Editing an antibody Fv against a phage head completion protein

The target is a phage head completion protein from Eubacteriales, possibly just one domain of it. The site is a set of strands bearing charged and hydrophobic side chains, plus a neighbouring loop.

Target sequence: MYIINPGEFKHRFELQELKIGIDVDNIPTKQLTTILMAKCRVRNNVASNKELDNGERTAITKIITARYPKHLVDFDVEDANRYKVLYNNKTYEVISMSNIREENKYLQINIGVTE

Starting Fv: VH: EVQLVESGGGLIQPGGSLRLSCVVSGFTVSNYFMSWIRQAPGKGLEWVSVINTLGNAFYADSVKGRFTISRDSSQNTLYLQMNSLRAEDTAVYYCARLRFYFDAWGQGTLVTVSS VL: DIQMTQSPSPLSASVGDRVTITCQASQDIGDDLNWYQQKPGKAPKLLIHDATTLQAGVPSRFSGSGSGTDFTFTISSLQPEDIATYYCQQFDEEKTTFGGGTKVEIK

Co-folded model of the target and the binder:
Amino acid sequence: MYIINPGEFKHRFELQELKIGIDVDNIPTKQLTTILMAKCRVRNNVASNKELDNGERTAITKIITARYPKHLVDFDVEDANRYKVLYNNKTYEVISMSNIREENKYLQINIGVTE
Amino acid sequence: EVQLVESGGGLIQPGGSLRLSCVVSGFTVSNYFMSWIRQAPGKGLEWVSVINTLGNAFYADSVKGRFTISRDSSQNTLYLQMNSLRAEDTAVYYCARLRFYFDAWGQGTLVTVSS
Amino acid sequence: DIQMTQSPSPLSASVGDRVTITCQASQDIGDDLNWYQQKPGKAPKLLIHDATTLQAGVPSRFSGSGSGTDFTFTISSLQPEDIATYYCQQFDEEKTTFGGGTKVEIK
């Protein structure tokens, strides 16, 4: 049984979202915007790559566990492509997320790089 | 170059209202968590309020119900509306950009509340 | 809400002395603690984040240590330009708490 101890959430991360903004010339631009600054547990993953539908390979390099962001009304745990993670000054792709046990209590975020 | 410039401070009687402005440059105000911090003469720093990138606002207990933080992305400006001012609200008010810590600060604007 | 207790305040020391300032949190905050320097008439300046990480451009005589509830800020050899008030600060997701400050003076 997987037991989550929030006392282990000691690492900083930012959850970021690509949003379309309007610059000073009224031109739509995409920008990464931090939507959550929180603490998490980080585990390194040395496991296998996954192949995406377009033939790309995506490797999960880290597994983040954090509190589920109940206050983010527009948060979509099923839409990993909306998000990126900033951790230790490096931006990671969000490969997948899950609402652990569907309890709205803890969030797992699988992050890595696209090969 | 990142800059934050506060204005709107002044002398006001107890029960009065003021609106502080913080014009920012070098970044878009709505893409960052933004905060007001105050410092009474001869005293330490006191956090007042924060607005996150989604527009949700949080307040210190000492100002809840009296102060409102807001922003206007088209003018790249952060605001603090202060109502029902009290003598203990006398302070230099700083605006600051927040990413787990305050990485950019304005010069401050003085608010004096006295009879 | 988290309370931050900072000591000593004030502090007098001679040039070259090792200066130690402590900060205590009312609950376990991990390493989520930052240190700022504020000189008179100026806005605060970040020196250390995440309890121990020195901000770029900050002299190596400044250091931080600790985790959990007890944190220490150290100036290994006090210089005249280090006259300032020092603050600890924590960020609890969306709220911030500062310590009461420590004014450092040179004798």
């Amino acid at each position: 049984m997987y037991i989550i101890n929030p006392g282990e959430f000691k690492h900083r991360f930012e959850l970021q979202e690509l949003k379309i903004g309007i610059d000073v010339d009224n031109i739509p631009t995409k920008q990464l915007t931090t939507i959550l600054m929180a603490k998490c547990r980080v585990r390194n993953n040395v496991a296998s790559n996954k192949e995406l539908d377009n033939g790309e390979r995506t490797a999960i390099t880290k597994i983040i566990t954090a509190r589920y962001p109940k206050h983010l009304v527009d948060f979509d745990v099923e839409d990993a492509n909306r998000y990126k993670v900033l951790y230790n000054n490096k931006t990671y792709e969000v490969i997948s997320m899950s609402n652990i046990r569907e309890e709205n209590k803890y969030l797992q975020i699988n992050i890595g790089v696209t090969e | 170059e990142v800059q934050l410039v506060e204005s709107g401070g002044g002398l006001i009687q107890p029960g009065g209202s003021l609106r502080l402005s913080c014009v920012v440059s070098g970044f878009t105000v709505s893409n960052y968590f933004m905060s007001w911090i105050r410092q009474a003469p001869g005293k330490g720093l006191e956090w007042v309020s924060v607005i996150n990138t989604l527009g949700n606002a949080f307040y210190a207990d000492s100002v809840k119900g009296r102060f409102t933080i807001s922003r206007d992305s088209s003018q790249n400006t952060l605001y603090l509306q202060m109502n029902s001012l009290r003598a203990e609200d006398t302070a230099v008010y700083y605006c600051a950009r927040l990413r787990f810590y305050f990485d950019a600060w304005g010069q401050g604007t003085l608010v004096t509340v006295s009879s | 809400d988290i309370q931050m207790t900072q000591s000593p305040s004030p502090l007098s020391a001679s040039v070259g002395d090792r200066v130690t300032i402590t900060c205590q949190a009312s609950q376990d905050i991990g390493d989520d603690l930052n240190w700022y320097q504020q000189k008179p008439g100026k806005a605060p300046k970040l020196l250390i984040h995440d309890a121990t990480t020195l901000q770029a451009g900050v002299p190596s005589r400044f250091s931080g240590s600790g985790s959990g509830t007890d944190f220490t800020f150290t100036i290994s050899s006090l210089q005249p330009e280090d006259i300032a008030t020092y603050y600890c600060q924590q960020f609890d997701e969306e709220k911030t708490t500062f310590g009461g400050g420590t004014k450092v003076e040179i004798k």

Numbering runs sequentially along each chain, and antibody residues are marked heavy or light. Every structure and binding outcome here is a prediction, with no measured affinity behind it. Each step is made on, and compared with, the best design so far, called the working design.

Step 1. The edit is N to Q at heavy position 56, in CDR-H2, where the asparagine only grazes target H71. Computed binding goes up sharply, and the edit is kept. The glutamine hydrogen-bonds to the backbone of target H71 and V73 and rests against V73. Its extra methylene probably brings the amide within reach of that loop.

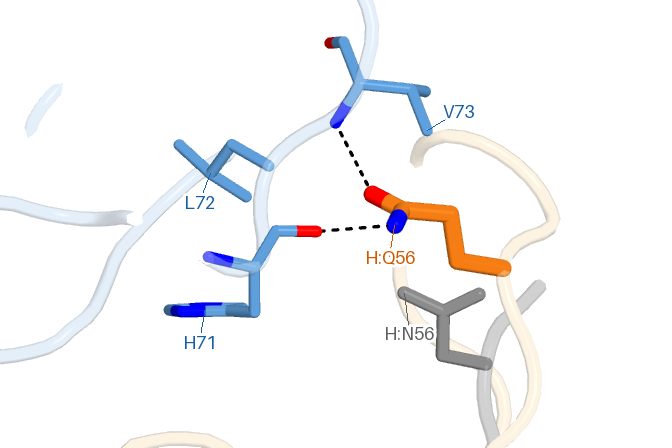
N to Q at heavy position 56, with the old side chain gray, the new one orange, and target H71, L72 and V73 blue. Each close-up shows one of several predicted models, with close polar atoms joined by dashes; some don't hold up in repeat predictions, and the text doesn't count them.

Step 2. Two edits go in together: Y to H at heavy position 32, which has no lasting target contact, and L to R at heavy position 54, which leans on target I35. The pair outperforms the working design in silico, and both carry forward. Heavy H32 still holds nothing steadily. Heavy R54 keeps I35, forms a salt bridge with target E17 and bonds to the backbone of V73 and D74, despite the like charge of target R82 nearby. The arginine looks the likelier contributor, but the edits are not separated.

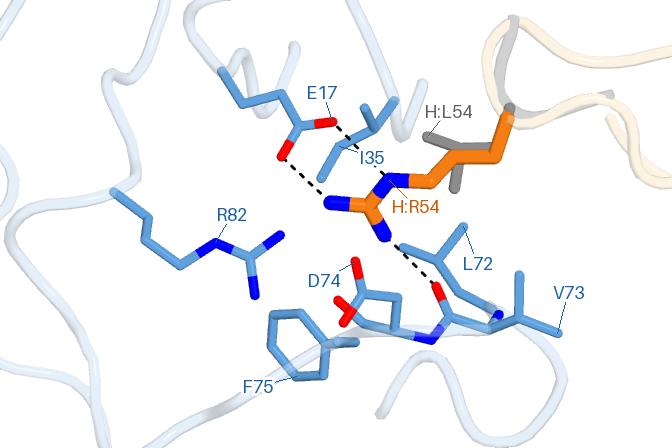
L to R at heavy position 54, with target E17, I35, V73, D74 and R82.

Step 3. Now R to F at heavy position 54 replaces that arginine, alongside Y to E at heavy position 101, where the tyrosine just brushes target R12. Computed binding is about level, so neither is kept. The phenylalanine lies against target K19, I35, L72 and V73, and the glutamate pairs with R12. Gains and losses may be cancelling.

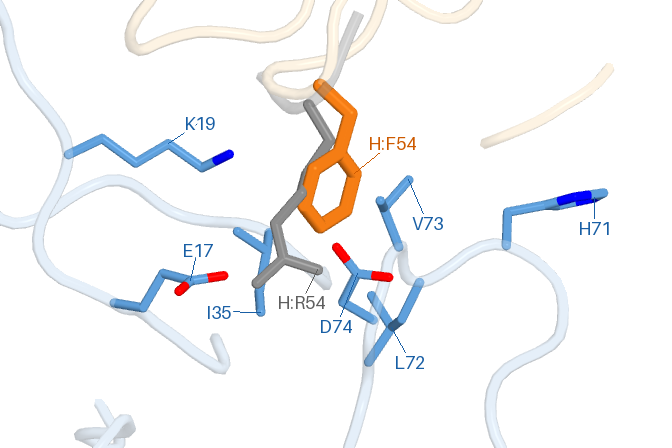
R to F at heavy position 54, with target E17, K19, I35, L72 and V73.

Step 4. L to A at heavy position 98 comes with D to R at light position 32. The leucine touches target M37, and the aspartate forms a salt bridge with target K39. This variant underperforms badly in silico and is discarded. The complex cannot be placed reliably. Lost hydrophobic contact and a positive charge facing K39 are both plausible causes.

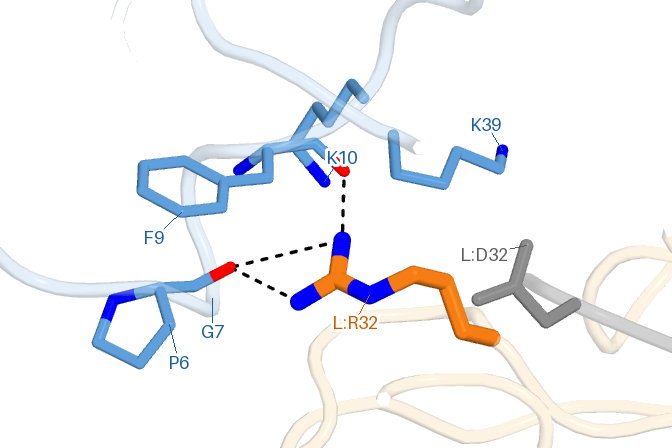
D to R at light position 32, with target F9, K10 and K39.

Step 5. R to D at heavy position 99 changes a CDR-H3 residue that pairs with target E14 and lies against M37. Computed binding goes down, and the arginine stays. The aspartate puts a negative charge beside E14, which likely turns attraction into repulsion.

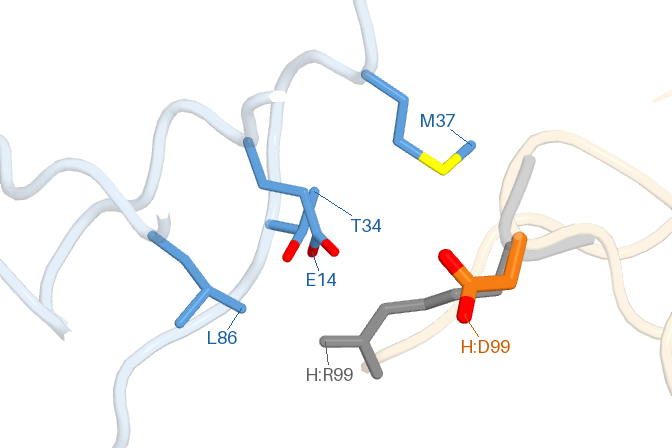
R to D at heavy position 99, with target E14 and M37.

Step 6. Next is N to D at heavy position 31, whose asparagine hydrogen-bonds to target Q31. The prediction hardly moves, and the working design stands. Aspartate makes the same bond, so the added charge seems to matter little.

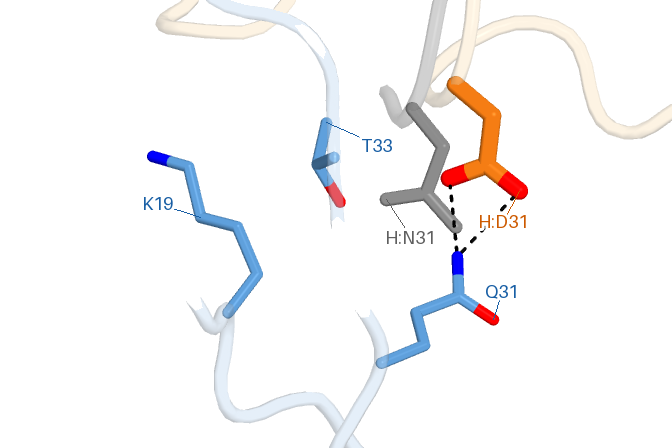
N to D at heavy position 31, with target K19, Q31 and T33.

Step 7. F to G at heavy position 33 is combined with D to T at light position 50. The ring covers target T34, I35 and M37, while the aspartate bridges target R12 and K39. Computed binding drops steeply, and both edits are rejected. No dependable binding arrangement emerges. Losing either the hydrophobic cover or the charge pairing could be responsible.

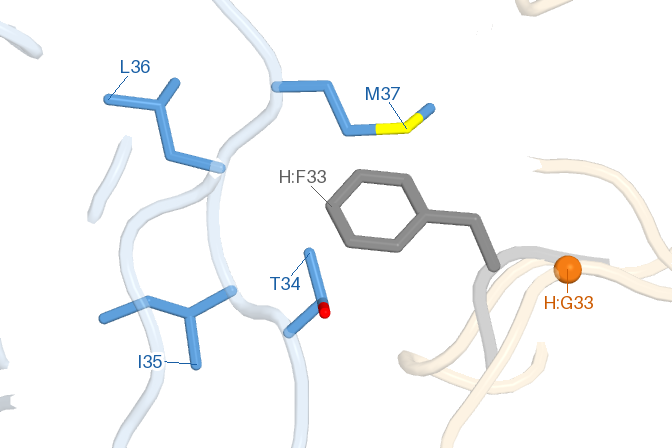
F to G at heavy position 33, with target T34, I35 and M37.

Step 8. Y to E at heavy position 101 returns alone, again replacing a tyrosine that scarcely reaches target R12. It outperforms in silico and joins the working design. The glutamate forms a salt bridge with R12, the likely source of the gain, and light D92 and E93 pick up target K70. In hindsight, the phenylalanine at heavy 54 probably offset this benefit in step 3.

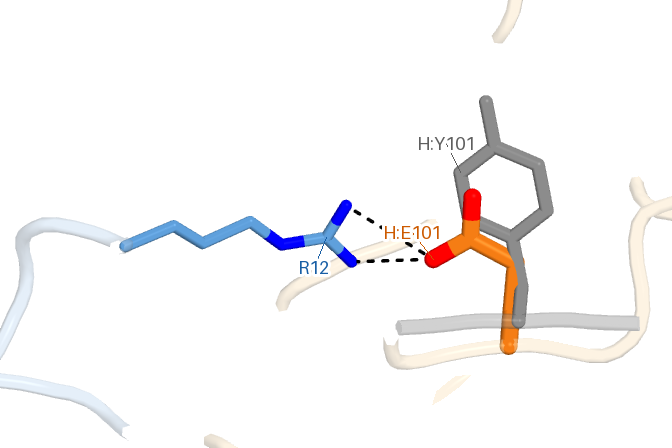
Y to E at heavy position 101, with target R12.

Step 9. D to M at light position 92, in CDR-L3, replaces a salt-bridge partner of target K70. Computed binding is essentially unchanged, and the edit is set aside. Methionine settles against target R67 instead, as contacts shift in both chains. The K70 bridge appears replaceable.

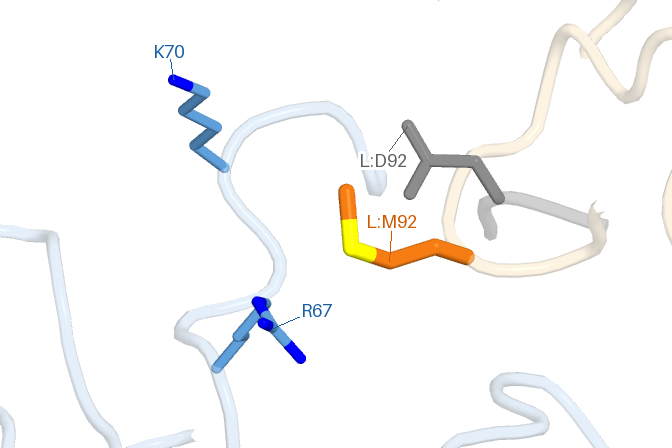
D to M at light position 92, with target R67 and K70.

Step 10. N to F at heavy position 31 puts a ring in place of the amide bonded to target Q31. The variant ties in silico and is not adopted. The ring spreads over target K19, G21, T29, Q31 and T33, but covering this mostly polar surface may only repay the lost hydrogen bond.

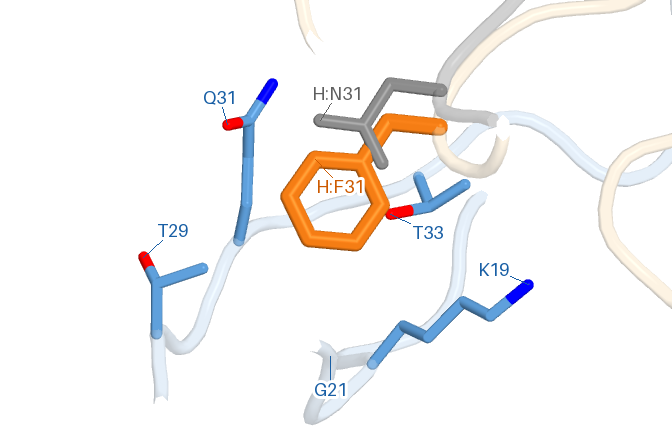
N to F at heavy position 31, with target K19, G21, T29, Q31 and T33.

Step 11. R to G at heavy position 54 removes the side chain engaging target E17, I35 and the V73 backbone. Down goes computed binding, by a wide margin, so arginine remains. Glycine makes no persistent contact. Since phenylalanine fared much better in step 3, albeit with a second edit, the cause may be an unfilled space or a looser loop as well as lost charge.

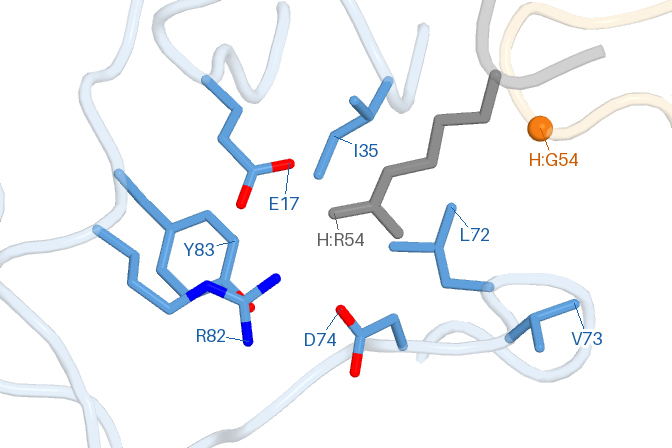
R to G at heavy position 54, with target E17, I35, V73 and R82.

Step 12. N to W at heavy position 31 again replaces the partner of target Q31. Computed binding holds steady, leaving the working design as it is. Tryptophan lies across target D23, T29, Q31 and T33. There seems to be room for bulk here, but no reward for it.

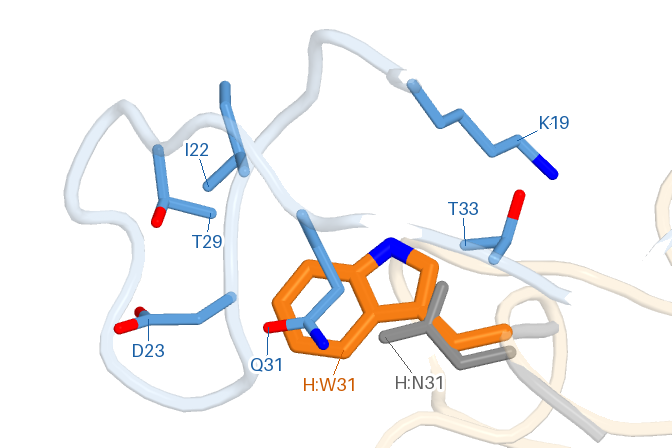
N to W at heavy position 31, with target D23, T29, Q31 and T33.

Step 13. In CDR-L1, D to W at light position 31 replaces an aspartate paired with target K39. No real difference shows in silico, and the aspartate stays. Tryptophan bonds to the backbone of target G7 and leans on K10. These contacts may compensate, and light D32 and D50 remain available to K39.

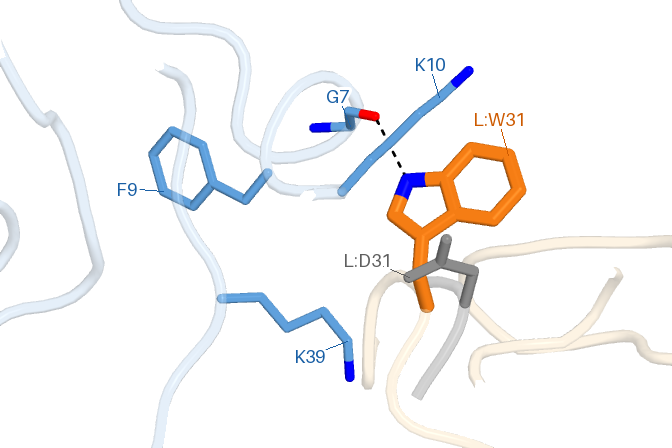
D to W at light position 31, with target G7, K10 and K39.

Step 14. D to E at light position 92 lengthens the acid facing target K70. The computed result is a draw, so nothing is carried forward. Glutamate keeps the salt bridge, presumably because a flexible lysine can meet either length.

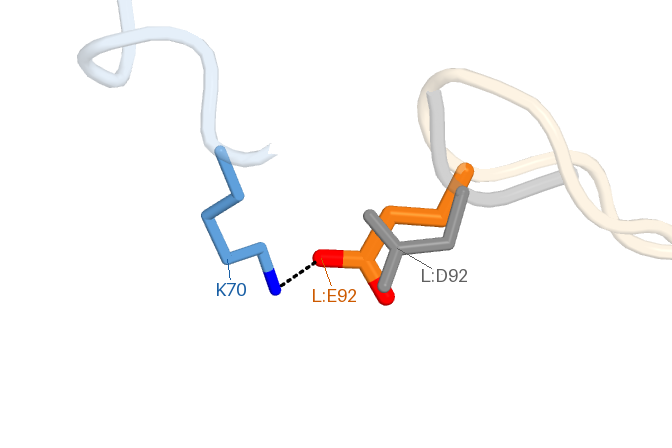
D to E at light position 92, with target K70.

Step 15. F to T at heavy position 100 swaps out a ring seated on target R12, E14, M37 and A38. The variant heavily underperforms in silico and is dropped. Threonine hydrogen-bonds to R12 but gives up the packing, and heavy R99 loses target M37. A small polar group apparently cannot replace broad contact across these strands.

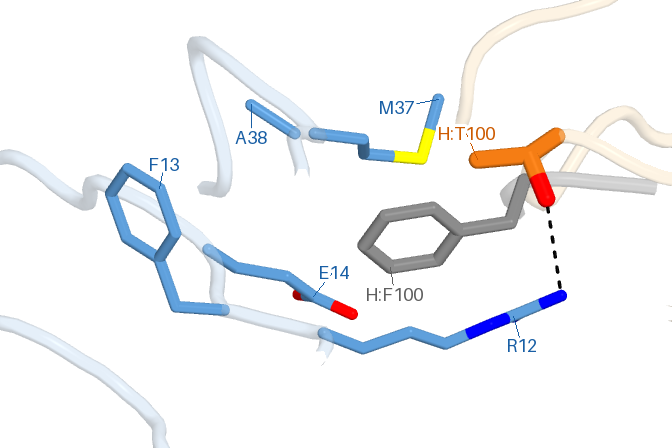
F to T at heavy position 100, with target R12, E14, M37 and A38.

Step 16. E to L at light position 94 changes a residue resting on target H71. Computed binding stays about where it was, and the edit is not retained. Leucine rests on H71 too, while neighbouring contacts rearrange, suggesting that this contact does not need a charge.

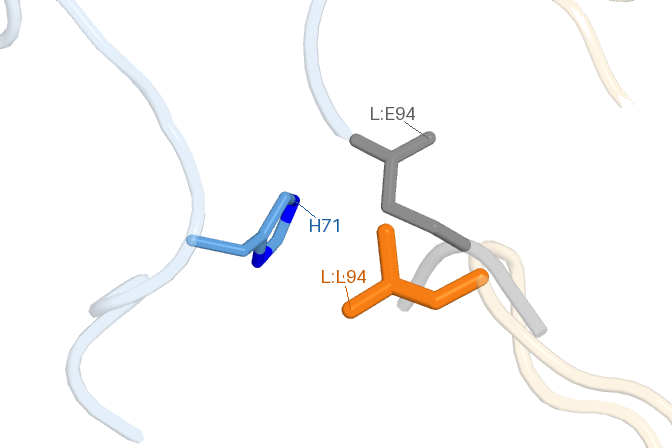
E to L at light position 94, with target H71.

Step 17. N to Q at heavy position 31 accompanies R to N at heavy position 54. The old residues engage target Q31 and target E17, I35 and V73, respectively. Together the edits match the working design in silico, and neither is taken up. Glutamine bonds to target Q31 and T33, while the new asparagine bonds to target K19 and touches V73. The E17 bridge thus seems dispensable when other contacts replace it, though one edit could be masking the other.

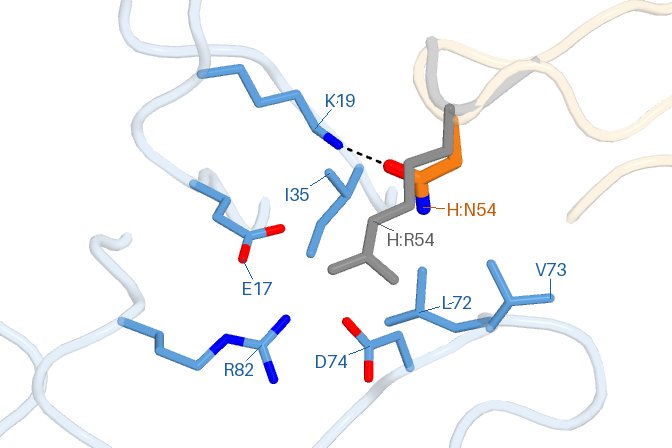
R to N at heavy position 54, with target E17, K19, I35 and V73.

Step 18. T to L at heavy position 53 alters a residue that touches target T33, bonds to the T34 backbone and reaches K19 through its own backbone. Computed binding goes down, so threonine is retained. Leucine touches T33 and T34 without either bond, and heavy N31 loses target Q31. The missing hydroxyl and extra bulk probably disturb this polar network.

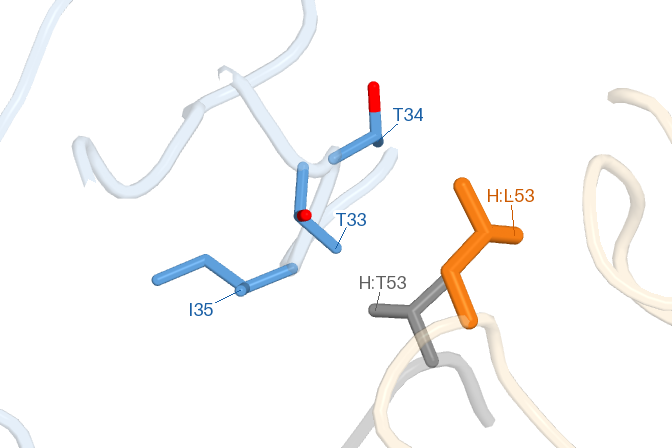
T to L at heavy position 53, with target T33, T34 and I35.

The best design overall comes from step 8 and far outperforms the start in silico, with a confidently predicted interface. Its edits are all heavy: Y to H at position 32, L to R at 54, N to Q at 56 and Y to E at 101.

Final Fv: VH: EVQLVESGGGLIQPGGSLRLSCVVSGFTVSNHFMSWIRQAPGKGLEWVSVINTRGQAFYADSVKGRFTISRDSSQNTLYLQMNSLRAEDTAVYYCARLRFEFDAWGQGTLVTVSS VL: DIQMTQSPSPLSASVGDRVTITCQASQDIGDDLNWYQQKPGKAPKLLIHDATTLQAGVPSRFSGSGSGTDFTFTISSLQPEDIATYYCQQFDEEKTTFGGGTKVEIK

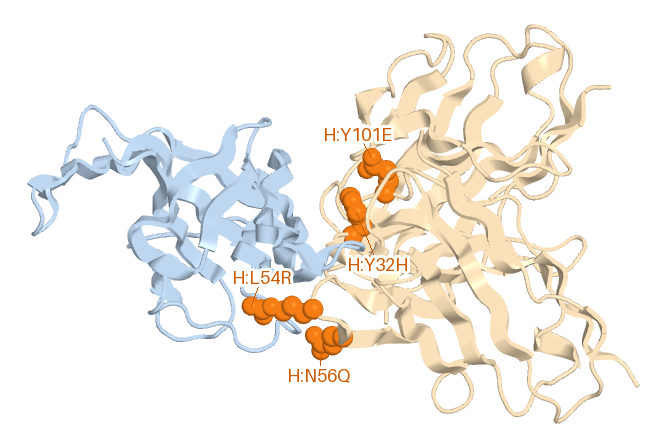
The whole final complex, with the target pale blue, the binder pale orange and the changed side chains as orange spheres.

For this target, the predictions favor hydrophobic cover around M37 with matched charges beside it. That means a ring at heavy 100, a positive side chain at heavy 99 facing target E14, and an acid at heavy 101 facing target R12. Heavy F33 and L98 and the acids at light 32 and 50 also look worth keeping, though they are only tested in pairs.

In CDR-H2, they favor a small hydroxyl-bearing residue at heavy 53, a glutamine at heavy 56 to reach the target loop's backbone, and a side chain at heavy 54 that engages the surface around target V73. Arginine serves there, and asparagine may too. Heavy 31 and light 31, 92 and 94 tolerate the edits tried without a predicted gain. The things to avoid are glycine at heavy 54, leucine at heavy 53, a small polar residue at heavy 100, and a negative charge facing target E14.